# Substitutions in a minibinder against the cellobiose-specific IIB component

The starting design is a 91-residue minibinder that lays its third and fourth helices against the PTS system cellobiose-specific IIB component from Bacillota.

Starting design: SDEIRKLLEKALQLVKKGDEKAVKVFKKILKLVIGEDGDDDVGYVLFLGEFLEVFRDKLRYYRNGDEDAKEDFKENQRDLIDYLEEFLKNR

Target: MVRIIVCCSQGMSSSALMQKMRSYITNAGVDAEVKAATTSQIMSAEMDFDIVMLGPQIRFEKKKLQAAFPDKVIEVIPMQSYGRLDGEGVVKFGLRLLEEKKG

This is the structural model for those sequences.
């Protein structure tokens, strides 16, 4: 099971995007789960995750998170995905990044 | 939609200046979008609000002399400019 964390500034658009991601995962039978977390929660909690997908509004957090978790995939969600609420696109992007990491 | 576009352009100029009055302009945009049935821009506007909240917070830390906030603010400002330009381009 792929464990995706969506890390955003906590708002209604983040919830809407995540709902679209979960709907795609369910409907397509993708072996993944999506959880929301703040950067503070990721940094301070023992969370089990494969990838953190950052909202573009907090892109400046990527460097800090990647330094803390050098073995994990940390990447920024494309701005168009938020505006279009493209949950399928975000999930596919995250899965592709994980596949590329495995080589 | 003419009024929304003009307000988006105003918000862009305020963001370029580092002026948190962009948040006031956003509130006008949101009010117009919510008041219009079936506006396809709802997702874009809701996300703009989240972006502007981060922008305002980083701007305030930057003005208070927080050295770590300076780089974050400049990066966030550039990203927000890119977002607004992309939003306007797609309209």
């Amino acid at each position: 099971m792929v464990r995706i964390i969506v890390c955003c500034s906590q708002g209604m658009s983040s919830s809407a995007l995540m709902q679209k991601m979960r709907s795609y995962i369910t409907n397509a039978g993708v072996d993944a789960e999506v959880k929301a977390a703040t950067t503070s929660q990721i940094m301070s909690a023992e969370m089990d995750f494969d990838i953190v997908m950052l909202g573009p509004q907090i892109r400046f957090e990527k460097k800090k998170l990647q330094a803390a978790f050098p073995d994990k995939v940390i990447e920024v969600i494309p701005m168009q995905s938020y505006g279009r609420l493209d949950g399928e696109g975000v999930v596919k992007f995250g899965l592709r990044l994980l596949e590329e990491k495995k080589g | 939609s003419d009024e929304i576009r003009k307000l988006l352009e105003k918000a862009l100029q305020l963001v370029k200046k580092g002026d948190e009055k962009a948040v006031k302009v956003f509130k006008k945009i949101l009010k117009l979008v919510i008041g219009e049935d079936g506006d396809d821009d709802v997702g874009y506007v809701l996300f703009l609000g989240e972006f502007l909240e981060v922008f305002r917070d980083k701007l305030r830390y930057y003005r208070n002399g927080d050295e770590d906030a300076k780089e974050d603010f400049k990066e966030n400002q550039r990203d927000l400019i890119d977002y607004l330009e992309e939003f306007l381009k797609n309209r």

Along helix 3, Y44 rests on target G83 and R84, E50 hydrogen-bonds to target M12 and S13, and F47 and F51 together cover target P56, Q57, M79 and Y82. Both helices meet target F60, and D79 on helix 4 forms a salt bridge with target R59.

All structures and effects here come from computation, not experiment. Each mutant is made from, and compared with, the best design so far, called the incumbent. Residues belong to the binder unless assigned to the target.

1. The R78A mutant shows essentially unchanged predicted binding. R78 on helix 4 places a positive charge near target R59, whereas alanine makes no lasting contact. Any repulsion between the arginines apparently costs little, and the starting design remains the incumbent.

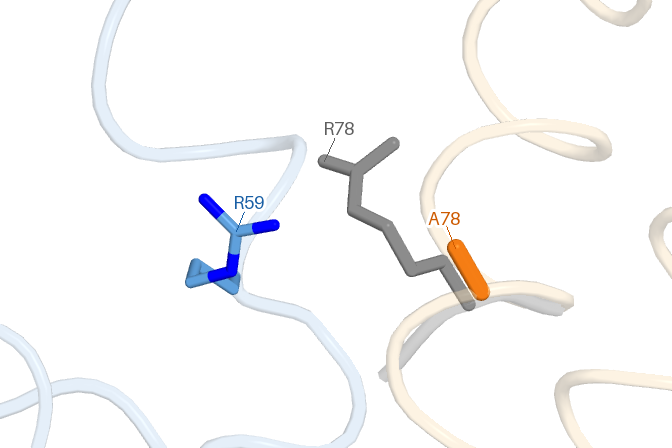
R78A beside target R59, with the old side chain gray, the new one orange and target residues blue. Throughout, dashed lines are the polar contacts of just the one model drawn; some don't hold up in repeat predictions, and the text doesn't count them.

2. With E50K and F51P, the design is predicted to be a far weaker binder. These helix 3 substitutions reverse the charge facing target M12 and S13 and remove a ring lying on target Q57 and M79. Proline may also distort the helix, but the mutant cannot be placed reliably on the target, and the effects cannot be separated.

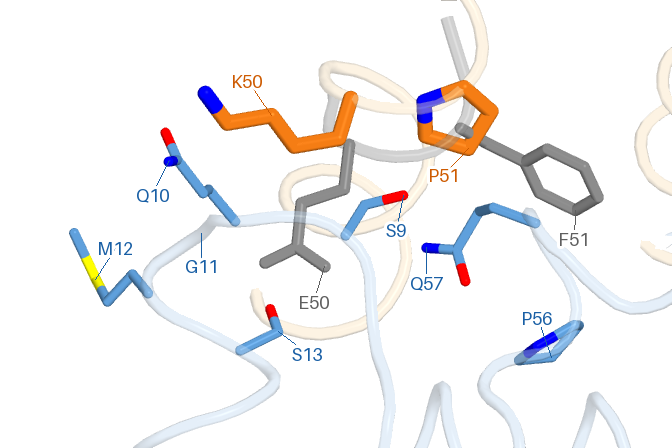
E50K and F51P with target S9 through S13, P56 and Q57.

3. Judged against the incumbent, K58Y with E75I confers greatly diminished binding in the prediction. K58 on helix 3 and E75 on helix 4 both lean on target F60. A bulky ring or a branched side chain might fit poorly there, although no dependable complex emerges to test that idea.

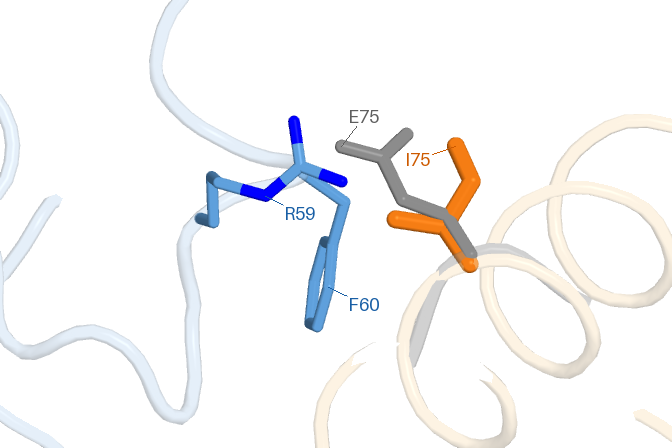
E75I near target R59 and F60, with the mutant superimposed on the incumbent's pose.

4. When it comes to Y44S with E50Y, modelled binding gets much worse. Serine removes the ring covering target G83 and R84, while tyrosine replaces the carboxylate bonded to target M12 and S13. Either change could explain why the mutant finds no convincing position.

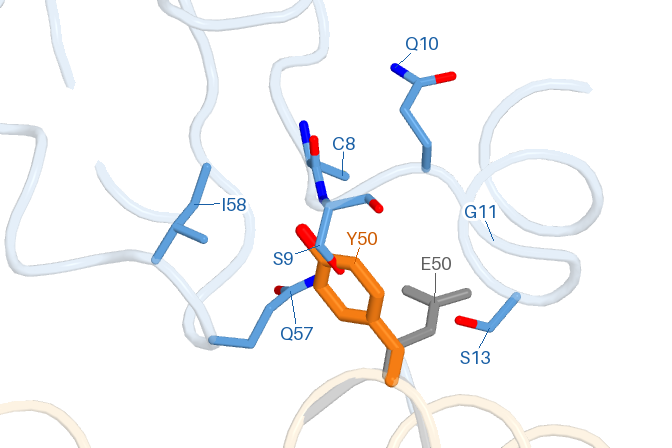
E50Y near target S9, G11, S13 and Q57, with the mutant overlaid on the incumbent's pose.

5. With G43S and Y44A, the predicted hold on the target is looser than the incumbent's. On helix 3, G43 only grazes target S13 and G83, while Y44 lies against target G83 and R84. The mutant's placement is uncertain, so crowding by serine and loss of the ring both remain possible causes.

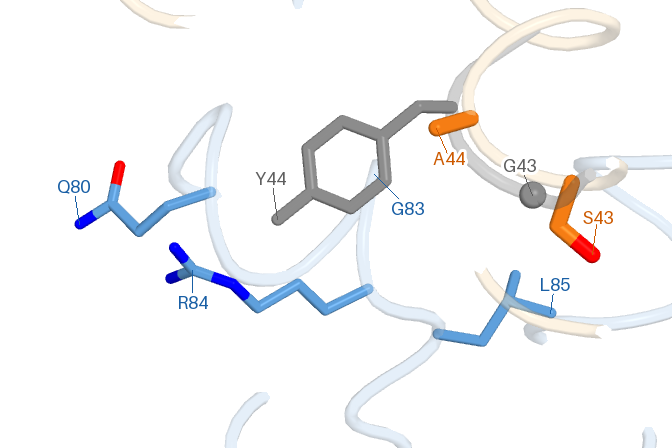
G43S and Y44A with target Q80, G83, R84 and L85.

6. E50Q brings a loss of predicted affinity. Glutamate hydrogen-bonds to the backbone of target M12 and S13 and to the hydroxyl of the latter, but the glutamine mutant has no well-defined binding mode. The two side chains are similar in size, which suggests that the carboxylate itself matters. Backbone NH groups at the start of a helix, as here, commonly welcome a negative charge.

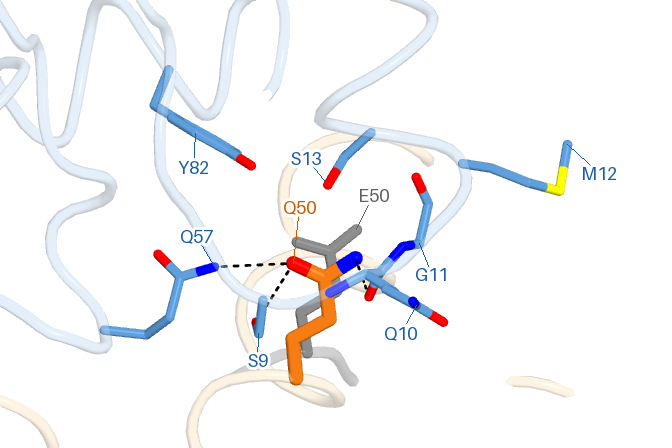
E50Q among target G11, M12, S13 and Q57.

7. The F47L mutant shows better predicted binding and becomes the incumbent. At this helix 3 position, leucine touches target P56, Q57 and Y82, just as phenylalanine does. The contacts therefore do not explain the gain, though a smaller, nonplanar hydrophobic group may settle more comfortably among those partners.

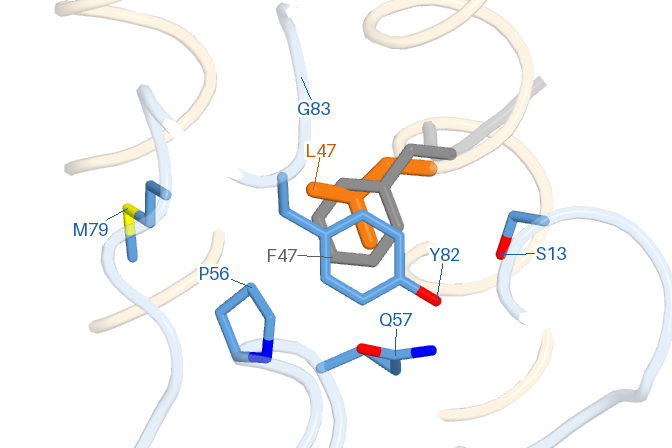
F47L against target P56, Q57 and Y82.

8. Adding F51L and D79E gives a far weaker binder in the prediction. In the incumbent, F51 covers target P56, Q57 and M79, and D79 pairs with target R59. Both substitutions preserve chemical class, yet no reliable complex results, suggesting that shape or reach matters at one or both positions.

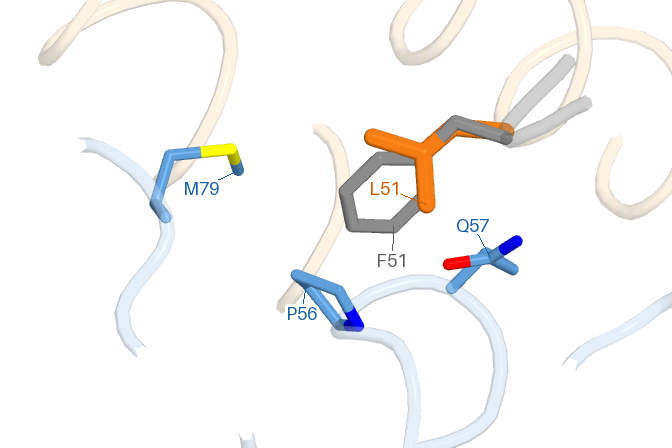
F51L with target P56, Q57 and M79.

9. Judged against the incumbent, N90Y confers no appreciable change in computed binding and is not kept. Neither side chain holds a contact with the target from the end of helix 4, so the added ring presumably goes unused.

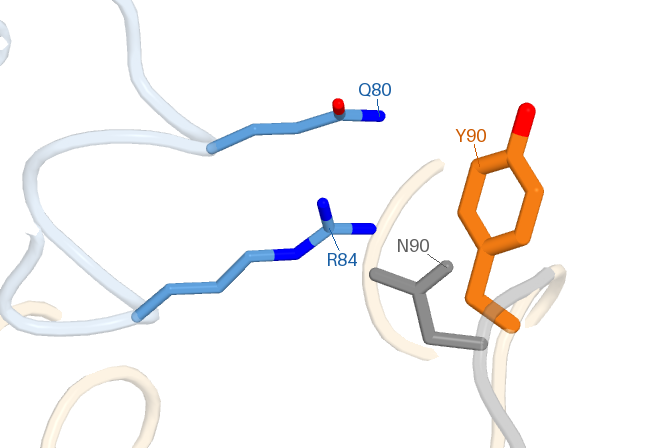
N90Y with target Q80 and R84.

10. With E86M, predicted binding gets better, and the substitution joins F47L in the incumbent. Glutamate on helix 4 touches target Q80, whereas methionine reaches both target Q80 and M79. A flexible, nonpolar chain plausibly suits the target's methionine, extending the patch already covered by F51 and Y83.

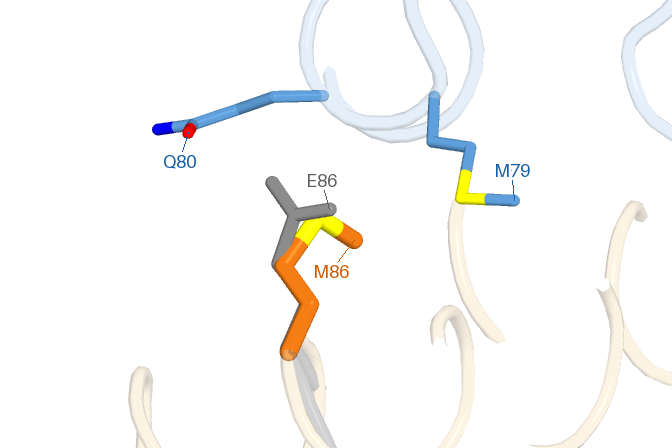
E86M beside target M79 and Q80.

11. When E50Q is made in this newer incumbent, the modelled hold is far looser. Here glutamate lies against target G11 and hydrogen-bonds to target Q57 and the backbone of target S13. Glutamine again leaves the binding mode unresolved, so the gains elsewhere do not appear to compensate for the missing carboxylate.

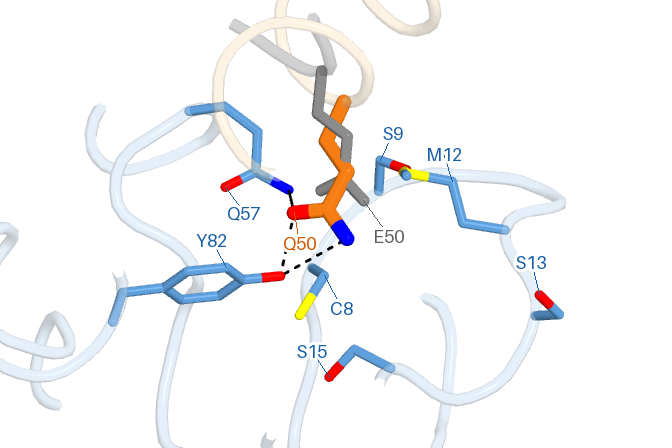
E50Q among target S9, M12, S13 and Q57.

12. N64K with E75M yields a gain in predicted affinity, and both are carried forward. Binder position 64 on helix 3 has no persistent target contact before or after. At position 75, methionine keeps the contact with target F60 and adds target R59. Packing against the ring and the arginine's hydrocarbon stem is a plausible explanation, but no mutant isolates it from N64K.

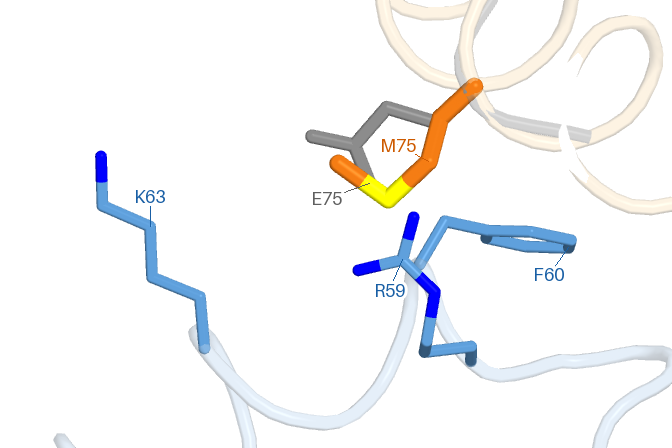
E75M with target R59, F60 and K63.

13. The mutant carrying D72R and D79W shows much poorer predicted binding. The helix 4 aspartates form salt bridges, D72 with target K64 and D79 with target R59, and both bridges vanish. R72 merely brushes target F60, while W79 lies on target R59 and F60. M75 loses those same partners, perhaps displaced by tryptophan, and L47 loses target Q57. Charge and bulk may both contribute.

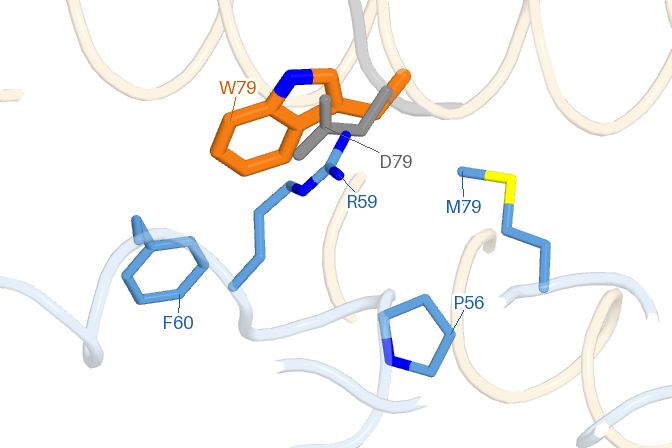
D79W with target P56, R59, F60 and M79.

14. With D82E, the binder is predicted to be comparable to the incumbent, which is retained. The longer side chain reaches target M79 from helix 4, where aspartate has no regular partner. A charged group probably gains little from touching a nonpolar one.

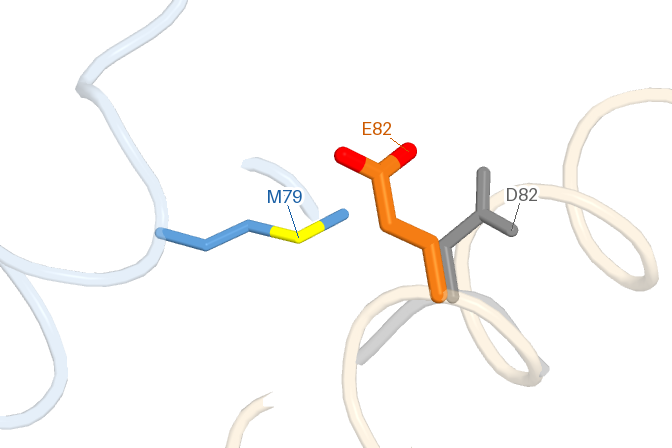
D82E beside target M79.

15. Judged against the incumbent, V54H confers diminished binding in the model. Valine on helix 3 sits against target I58 and F60. Histidine keeps target I58, adds target Q57 and hydrogen-bonds to target S9, while L46 picks up target M12. Contact with target F60 is lost, however, and the new interactions seem not to repay the loss of compact hydrophobic packing.

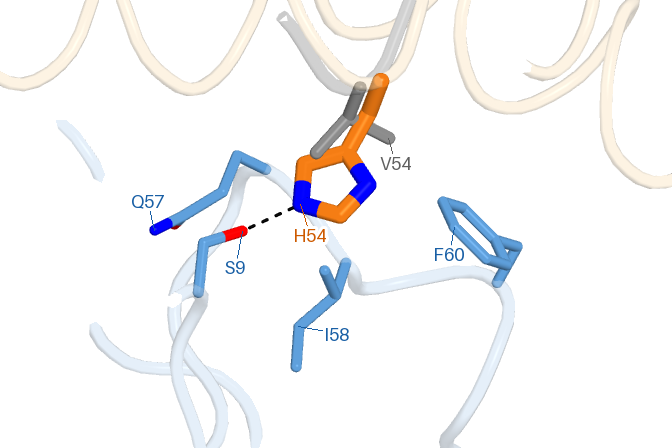
V54H among target S9, Q57, I58 and F60.

16. As for L84I, predicted binding stays about where it is, and the incumbent stands. Neither isomer engages the target consistently from this helix 4 position, which fits the neutral result.

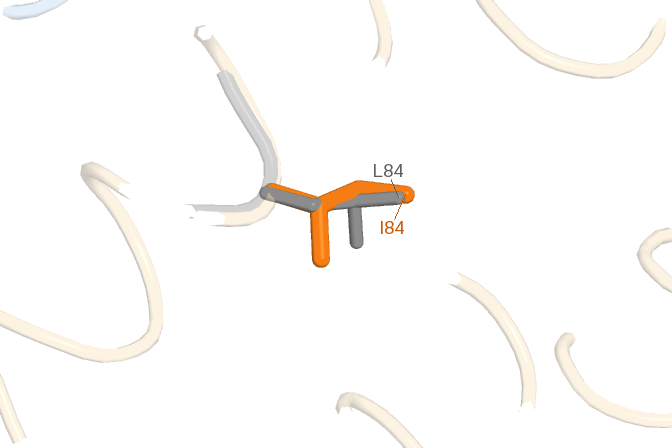
L84I, with no target residue near enough to draw.

17. The Y44A mutant's computed hold is looser than the incumbent's. The backbone hydrogen bond to target G83 survives, but packing against target G83 and R84 disappears. This single substitution suggests that the ring makes its own contribution, covering a surface that a methyl group cannot.

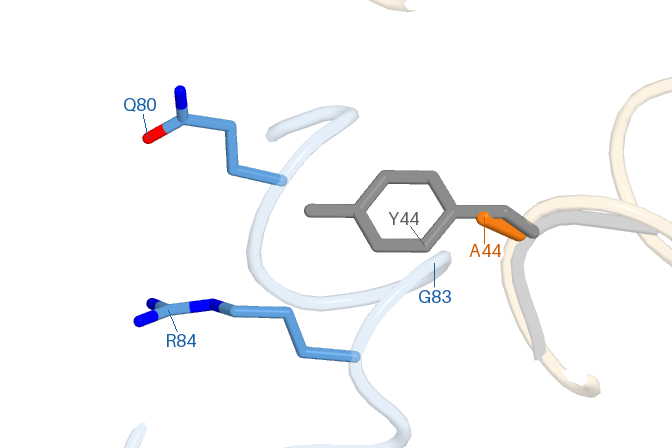
Y44A with target Q80, G83 and R84.

18. K58A produces a large loss of predicted affinity. Lysine lies against target F60, whereas alanine falls short, and the distant M86 also loses target Q80. Lysine can offer an aromatic ring both a long hydrocarbon chain and a positive charge, and this contact may help orient the whole binder.

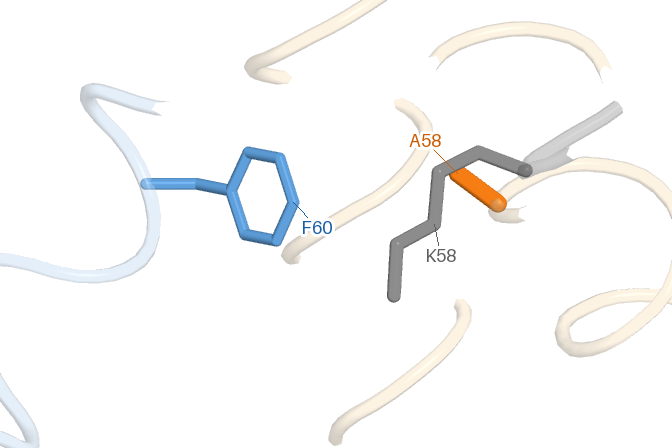
K58A beside target F60.

19. The Y83R mutant shows much poorer predicted binding. Arginine, like tyrosine, touches target M79 from helix 4. Elsewhere, though, L47 loses target Q57, and N76 loses both its hydrogen bond to that residue's backbone and its contact with target F60. Putting a charge on this nonpolar patch may shift the binder across the wider interface.

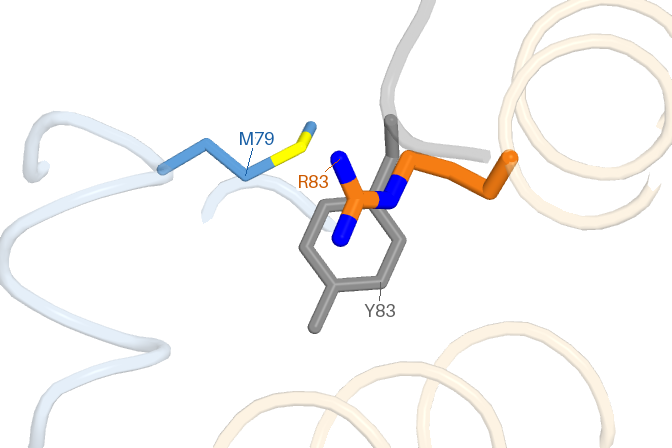
Y83R beside target M79.

The best design overall is mutant 12, which carries F47L, N64K, E75M and E86M. It is predicted to bind far better than the starting design, and its interface is modelled with confidence.

Final design: SDEIRKLLEKALQLVKKGDEKAVKVFKKILKLVIGEDGDDDVGYVLLLGEFLEVFRDKLRYYRKGDEDAKEDFKMNQRDLIDYLEMFLKNR

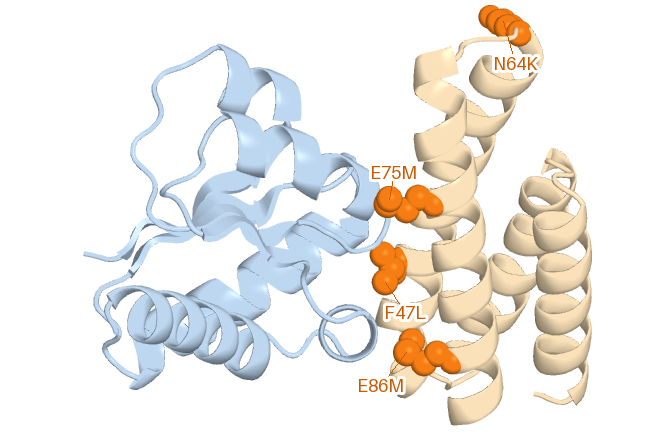
The final complex, with the target pale blue, the binder pale orange and the side chains that differ from the start as orange spheres.

The predictions favor a binder that anchors a carboxylate, E50, among target S9, G11, S13 and Q57. Beside it they favor hydrophobic and aromatic cover: leucine over phenylalanine at position 47, F51 on target P56, Q57 and M79, Y83 and M86 on target M79, and the Y44 ring across target G83 and R84. Around target R59 and F60, the preferred arrangement combines a compact nonpolar V54, the long chains of K58 and M75, and N76 bonded to the backbone of target Q57. D72 and D79 supply negative partners for target K64 and R59, although their separate contributions are untested.

The predictions argue against neutralizing E50, trimming Y44 or K58 to alanine, placing histidine at 54 or arginine at 83, and replacing both salt-bridging aspartates with large residues. The substitutions tried at binder positions 78, 82, 84 and 90 make little predicted difference.